# Redesigning a minibinder for a Dreissena polymorpha protein

The surface this binder covers is largely helical, with aromatic and aliphatic side chains set among polar and charged ones. It belongs to a reverse transcriptase zinc-binding domain-containing protein from Dreissena polymorpha, and the sequence shown may be a single domain. The binder is a 75-residue helical miniprotein.

Target sequence: MPYKATIESTLRNFQYKYIHRIIATNKYLFKCKLSNSNLCDFCSENIETIEHLFGECKHIQPIWNQLISFLEQHQLNVKLSFLNVSFGINSMVILMKYFILNMKYKKQVPNFNCFVHSLKLKIQIEKEIALSNDTLQIFEQKMESD

Starting binder: NLEKEEKQFEKDMEKLMKILDKSYSLDASPEEMKKGARELADILRKIKNPYFREFAINHVIFLIQLRMDEKEANQ

The two are predicted to dock like this:
Amino acid sequence: MPYKATIESTLRNFQYKYIHRIIATNKYLFKCKLSNSNLCDFCSENIETIEHLFGECKHIQPIWNQLISFLEQHQLNVKLSFLNVSFGINSMVILMKYFILNMKYKKQVPNFNCFVHSLKLKIQIEKEIALSNDTLQIFEQKMESD
Amino acid sequence: NLEKEEKQFEKDMEKLMKILDKSYSLDASPEEMKKGARELADILRKIKNPYFREFAINHVIFLIQLRMDEKEANQ
């Protein structure tokens, strides 16, 4: 197998192992009698499965389309000031999944402007952490891979 | 080769999770959090595969944010 396809498969497995397994969806909570509803917190219309939460929900599909559009624009403009262009497409997909998960935790309907805001905060947090001696090298490495 | 890197990464992730549980618990002091951040950064810096390192960084940052939100909510 080519190295790139193998890495992509491995990263998908990490998503399942670390991202998708740290959330108890309402389908699971309802089955365990820990919630009165198995419906999605965002739409209240469909059973909240992992697939619905991250992709099928009517509130989630537009956010992915906006991310795709944003990445196409970003590819044409490599000097987008608040994003580190070294993250790549896989990094942005993973970041969006973490954003969706955070919004599920807060029980807030996500939108793309909130995602962009969270990226700016993440960059600010990374800069503040990088001011410490132990984290500065990680931040510099991410910036230099531009 | 990649299988060996994957096994090492899982060990690294286990270490990262243990540090997060200790240093970013509800009872953790600011000094404990600073020590934890240094320990986390040391492990993350040593991950050679750039794709695995980036995943781990994103995962750790998410969990720090979640734990800090939980601390704020409990004040």

All structures and outcomes here are computed rather than measured, with each effect coming from a comparison of predicted interfaces.

At the start, the binder's first helix lies along target T6, I7, T10, F14, K17 and Y18. Its third helix shares part of that patch and extends to target S91, L95, Y98, Y105 and K122. Each step applies replacements to the binder, always starting from the best design so far and compared with it.

## Step 1: A37F and A41I

What happens when two alanines in the second helix grow larger?

Prediction: Computed binding goes up sharply. Neither alanine has a steady contact, whereas F37 reaches target Q124, I125 and E128, and I41 reaches I125, E128 and I129. Binder I57 also gains target I125. The pair probably buries a hydrophobic patch the alanines cannot reach. Both replacements are carried forward.

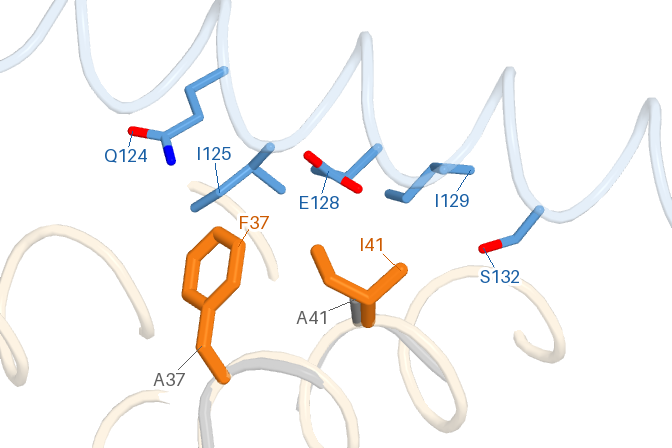
A37F and A41I by target I125, E128 and I129, the old binder overlaid on the new pose, with old side chains gray, new ones orange and target residues blue. These views use one predicted model apiece and draw its polar contacts as dashes; some don't hold up in repeat predictions, and the text doesn't count them.

## Step 2: F52Q and H59Y

How do glutamine and tyrosine fare in the third helix?

Prediction: Affinity is predicted to be much lower. Q52 loses the phenylalanine's contacts with target T10 and F14. Y59 touches target I22 and Y98, but gives up the histidine's Y18 contact and hydrogen bond to Y98. Either loss could matter, and neither replacement is kept.

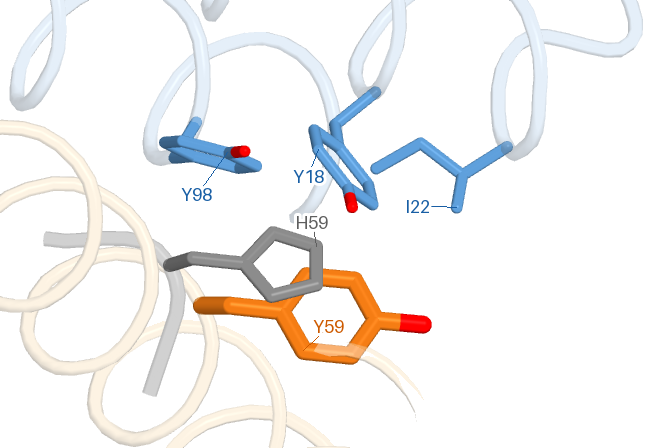
H59Y beside target Y18, I22 and Y98.

## Step 3: M13E, N49S and F62Y

What do three replacements spread along the binder do?

Prediction: The variant is expected to be a far weaker binder, with no reliable placement on the target. Beforehand, M13 touches target Y18, N49 hydrogen-bonds to Y3, and F62 nestles among I22, Y98, L101, N102 and Y105. A new charge or hydroxyl may be costly to bury at these sites.

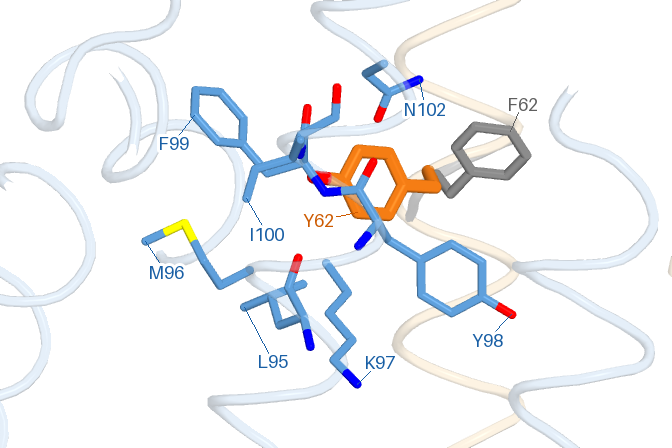
F62Y near target Y98 and N102, overlaid on the earlier pose.

## Step 4: F9L, F37A and I57A

What follows from shrinking three hydrophobic side chains?

Prediction: The predicted effect is strongly negative, and the binder's position becomes uncertain. F9 normally meets target F14, while F37 and I57 both cover I125. Smaller side chains plausibly leave these surfaces exposed.

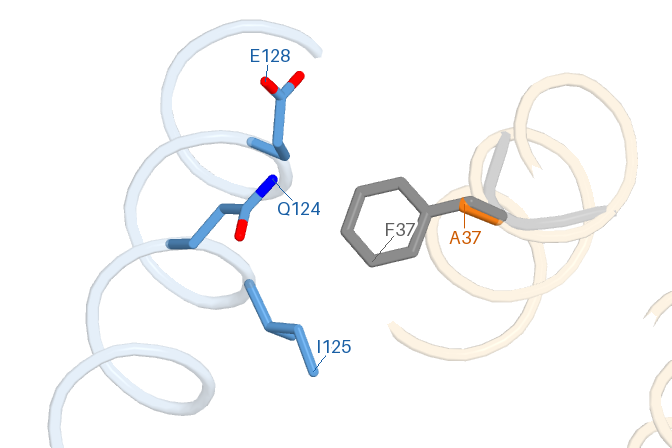
F37A by target Q124, I125 and E128, overlaid on the earlier pose.

## Step 5: I41V and L44I

How does the second helix respond to closely related side chains?

Prediction: Computed binding goes down steeply. Both positions still touch target I129, but the shorter V41 no longer reaches I125, and the backbone hydrogen bond from binder F62 to target N102 disappears. Reach at position 41 may matter, though L44I could contribute too.

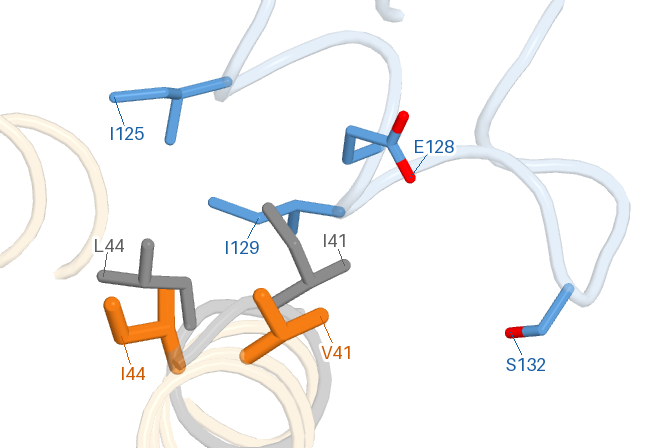
I41V and L44I near target I125, E128 and I129.

## Step 6: E10D, F37A and N58D

What do two aspartates and an alanine bring?

Prediction: Predicted affinity is far lower, with no dependable model of the complex. In the best design so far, E10 forms a salt bridge with target K17, and N58 hydrogen-bonds to S91 and K122. Aspartate shortens the first and cannot donate side-chain hydrogen bonds at the second, possibly compounding the loss of the F37 ring.

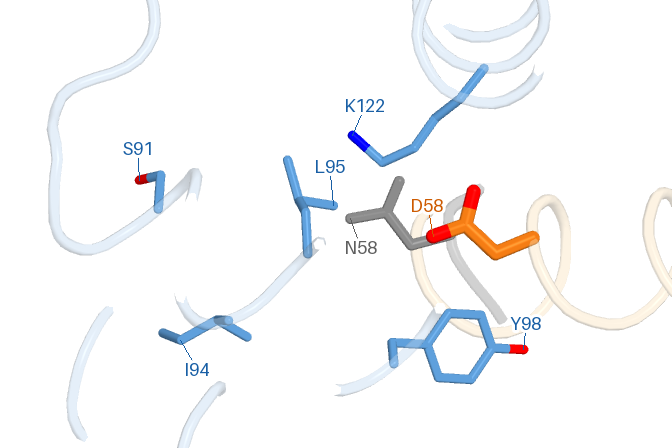
N58D among target S91, L95, Y98 and K122.

## Step 7: K4E, F37A and H59F

What if a charge reversal accompanies two ring changes?

Prediction: Computed binding goes down heavily, and the binder finds no convincing position. K4 has no steady target contact to lose. Likelier causes are removing the F37 ring and introducing F59, which cannot reproduce histidine's hydrogen bond to target Y98.

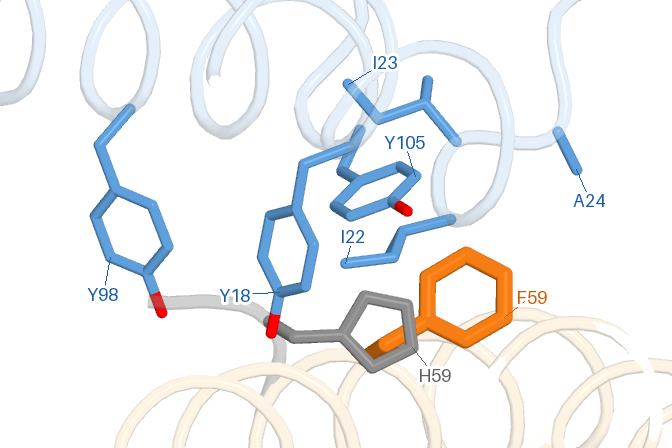
H59F near target Y18, I22 and Y98.

## Step 8: V60I, F62L and L66I

How does a different set of nonpolar shapes fit the third helix?

Prediction: A much weaker binder is expected, and its placement is unresolved. V60 only grazes target I125, L66 rests against Y105, and F62 spans I22, Y98 and their neighbours. Leucine may fill that broad site less well, although the replacements cannot be separated.

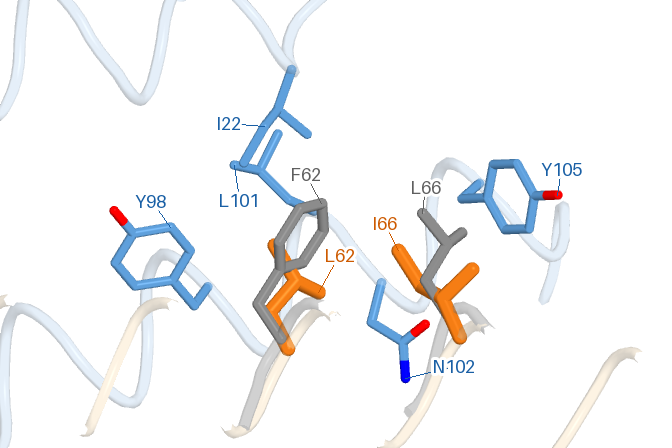
F62L and L66I near target I22, Y98 and Y105.

## Step 9: F52E and I61F

What happens with an acid at 52 and a ring at 61?

Prediction: The predicted effect is large and negative, leaving no trustworthy arrangement. Glutamate would put a charge where F52 meets target F14. I61 sits among target L95, S118, L121, K122 and I125, where a ring may be too bulky.

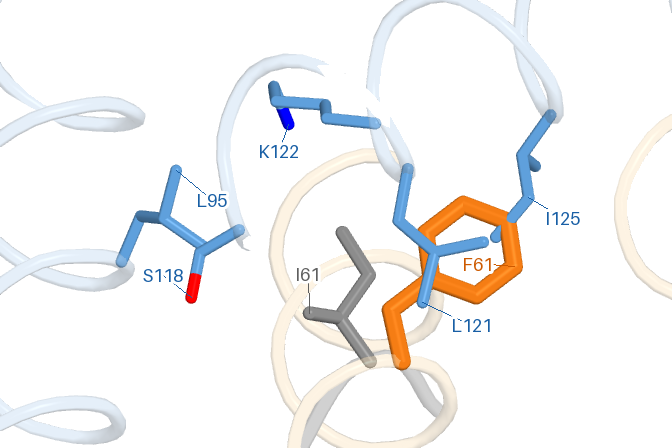
I61F among target L95, L121 and K122, overlaid on the earlier pose.

## Step 10: F52L, E54V and I57R

What comes of removing an acid and adding a base, alongside leucine at 52?

Prediction: Predicted affinity is much lower, and the docking is uncertain. Valine cannot make E54's hydrogen bond to target S91 or its salt bridge with K122. Arginine brings charge to where I57 covers target I125 and I129. These changes could mask any effect of F52L.

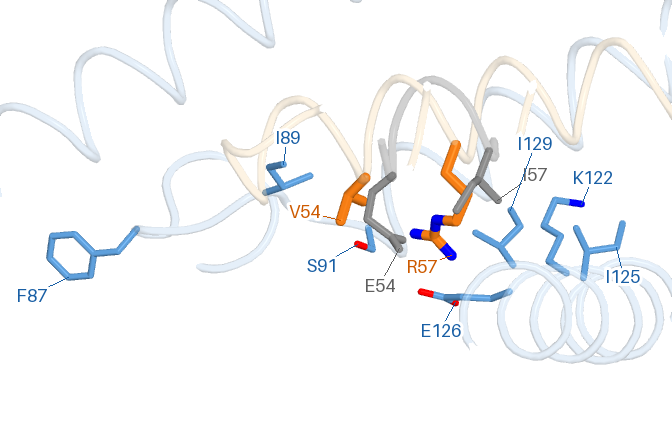
E54V and I57R near target S91, K122, I125 and I129.

## Step 11: F37L, I41K and I61M

How do leucine, lysine and methionine suit the positions around target I125?

Prediction: Computed binding goes down a long way, without a settled binding position. All three original side chains touch target I125. Lysine at 41 might pair with target E128, but its charge probably suits the neighbouring isoleucines poorly.

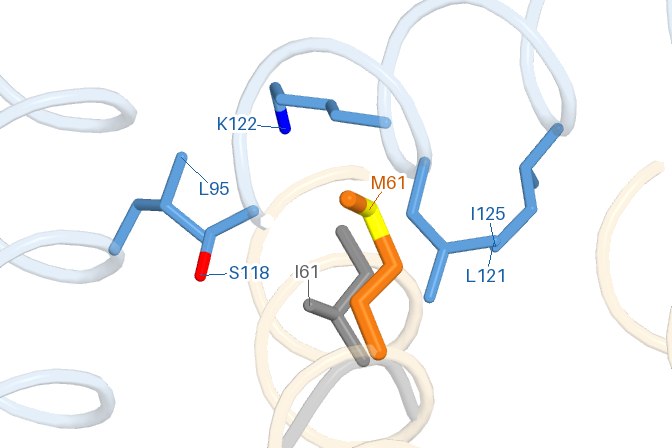
I61M near target L95, L121 and I125, overlaid on the earlier pose.

## Step 12: F52L, I61V and Q65V

What do three aliphatic replacements do in the third helix?

Prediction: This variant is expected to be a stronger binder. L52 keeps target F14 but leaves T10, and binder E6 and E10 now also touch F14. V61 loses target I125 while retaining L95, S118, L121 and K122. V65 exchanges glutamine's hydrogen bond to target S118 for contact with N102. Smaller side chains may let the helices settle better, but none can take individual credit. All three are carried forward.

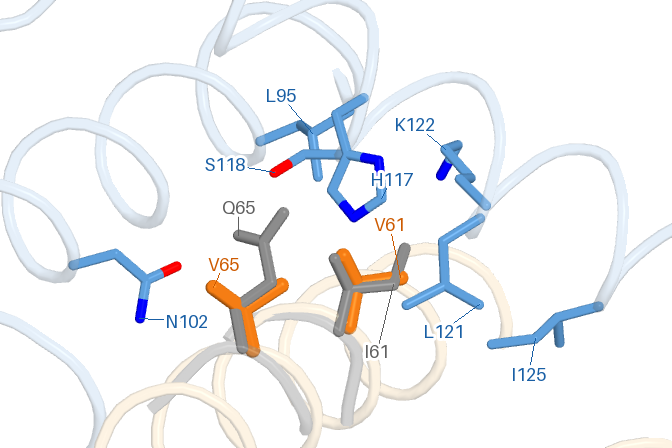
I61V and Q65V near target L95, N102, S118 and L121.

## Step 13: E6T and N58K

What happens when two hydrogen-bonding residues change length and charge?

Prediction: The predicted effect is strongly negative, with no credible placement. Threonine may be too short to reproduce E6's hydrogen bond to target T10. Lysine at 58 would put a positive charge near target K122, a hydrogen-bond partner of the asparagine.

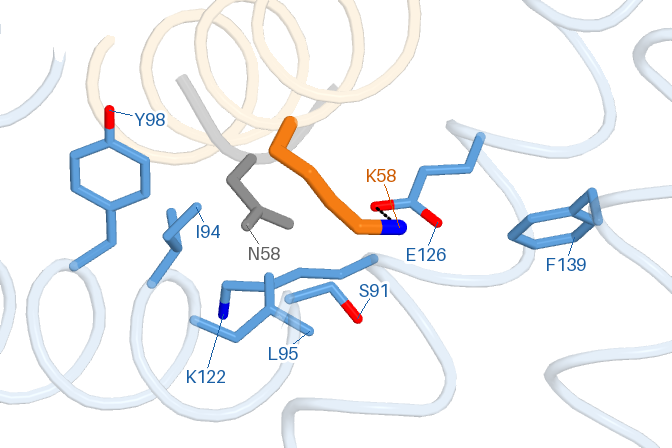
N58K near target S91, Y98 and K122.

## Step 14: F9Q, F37M and I57W

How does the binder take to losing two rings and gaining another?

Prediction: Affinity is predicted to be far lower, and the complex is poorly defined. The replacements remove the rings that meet target F14 and I125, while tryptophan may crowd the space I57 occupies against I125 and I129.

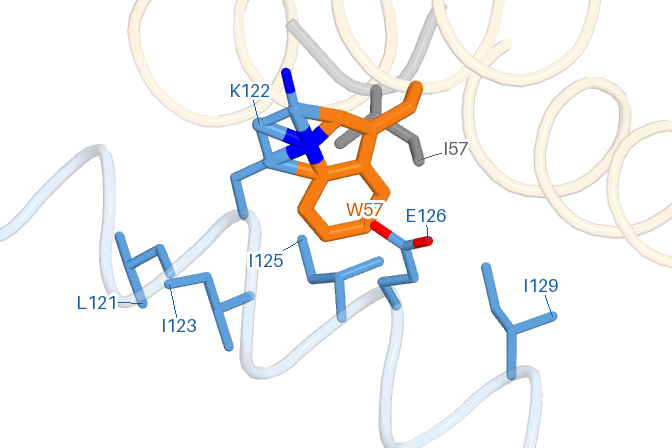
I57W beside target I125, E126 and I129.

## Step 15: N49D and F55Y

What do an added charge and an added hydroxyl do?

Prediction: Computed binding goes down sharply. D49 loses the hydrogen bond to target Y3 and only brushes I7 and L11. Y55 gains a hydrogen bond to the target Q15 backbone, but loses phenylalanine's contacts with L11, F14 and Y98. The new bond apparently cannot offset the combined losses.

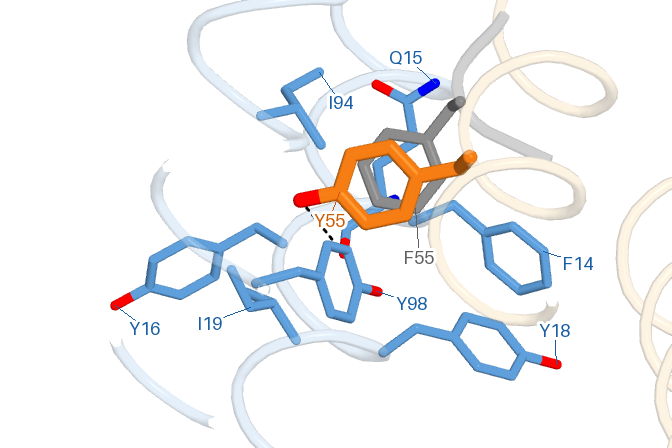
F55Y among target F14, Q15, Y18 and Y98.

## Step 16: I64E and L66H

How do polar side chains fare late in the third helix?

Prediction: The design is expected to be a much weaker binder. E64 loses isoleucine's contact with target L121, and H66 only skims N102 and Y105, where leucine rests against Y105. Binder F37 and I41 also lose target I125. Nonpolar coverage seems valuable here.

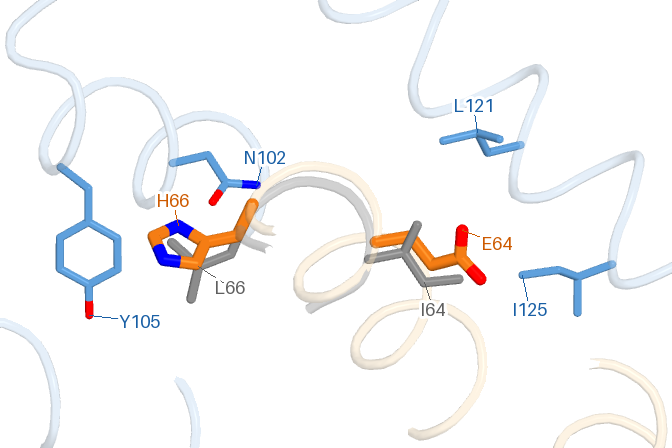
I64E and L66H near target N102, Y105 and L121.

## Step 17: N58I and F62T

What if position 58 turns nonpolar while 62 turns small and polar?

Prediction: Predicted affinity is substantially lower. I58 adds contact with target I94 but loses the hydrogen bonds to S91 and K122. T62 retains only target Y98 and N102, leaving I22, L101 and Y105. Both replacements plausibly cost something.

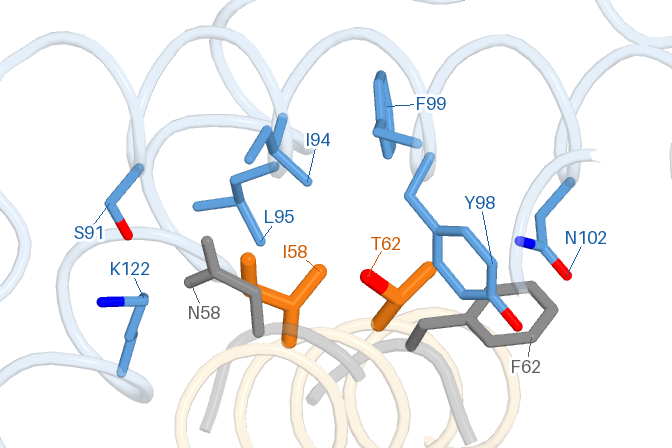
N58I and F62T near target S91, Y98, N102 and K122.

## Step 18: N58Y and F62R

How do long, hydrogen-bonding side chains suit the same positions?

Prediction: The predicted effect is negative and large. Y58 preserves hydrogen bonding to target S91, though not to K122. R62 adds a hydrogen bond to target N102 but loses L101 and Y105. Binder E6 also lets go of target T10. The new polar contact seems insufficient compensation.

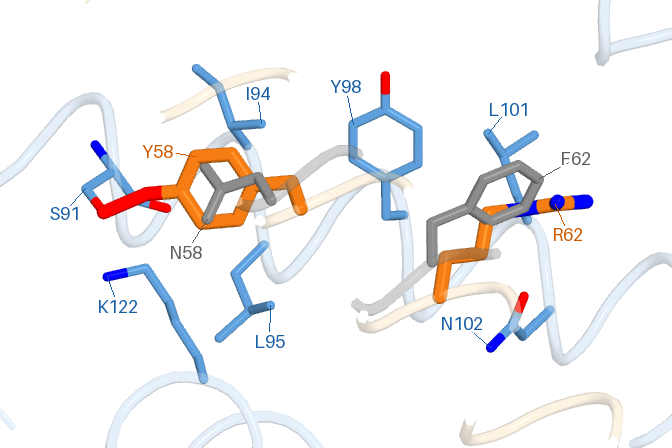
N58Y and F62R near target S91, Y98, L101 and N102.

## Step 19: Y51F and D69Y

What happens when one tyrosine is removed and another introduced?

Prediction: Computed binding is essentially unchanged. F51 keeps the tyrosine's contacts with target I7, L11 and V85. Y69 still touches target K106 but forfeits aspartate's salt bridge. The hydroxyl and salt bridge may both be dispensable, unless the effects cancel. Neither replacement is kept.

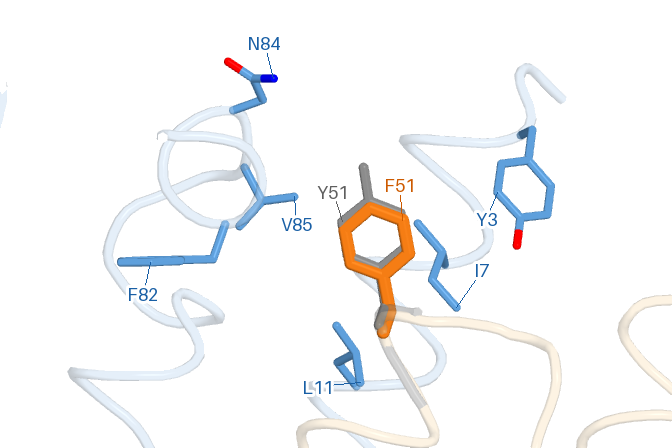
Y51F near target I7, L11 and V85.

## The resulting design

The best design overall comes from step 12 and carries A37F, A41I, F52L, I61V and Q65V. Its predicted affinity is far higher than the starting binder's, and its interface is modelled with confidence.

Final binder: NLEKEEKQFEKDMEKLMKILDKSYSLDASPEEMKKGFRELIDILRKIKNPYLREFAINHVVFLIVLRMDEKEANQ

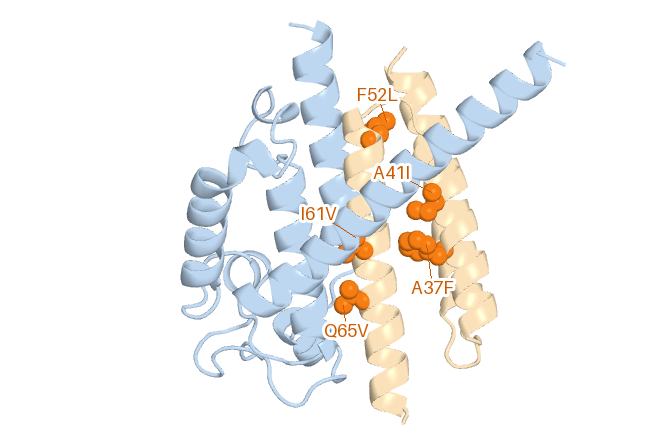
The final complex, with the target pale blue, the binder pale orange and side chains that differ from the start as orange spheres.

## What this target wants from a binder

The predictions favor broad hydrophobic coverage. Binder F37 and I41, supported by L44 and I57, cover the patch around target I125 and I129. Binder F55 and F62 supply rings around target Y18 and Y98, while F9 and L52 meet target F14. Compact valines suit binder positions 61 and 65 in combination with L52, and aliphatic I64 and L66 meet target L121 and Y105. Binder position 51 appears to accept tyrosine or phenylalanine.

The predictions also favor keeping specific polar partners: binder E6 with target T10, E10 with K17, N49 with Y3, H59 with Y98, and both E54 and N58 with S91 and K122.

They disfavor shrinking binder positions 37 and 41, placing bulky rings at 57 or 61, adding hydroxyls at 55 or 62, and putting charges on the hydrophobic patches. Because every step combines replacements, these preferences for individual positions remain inferences.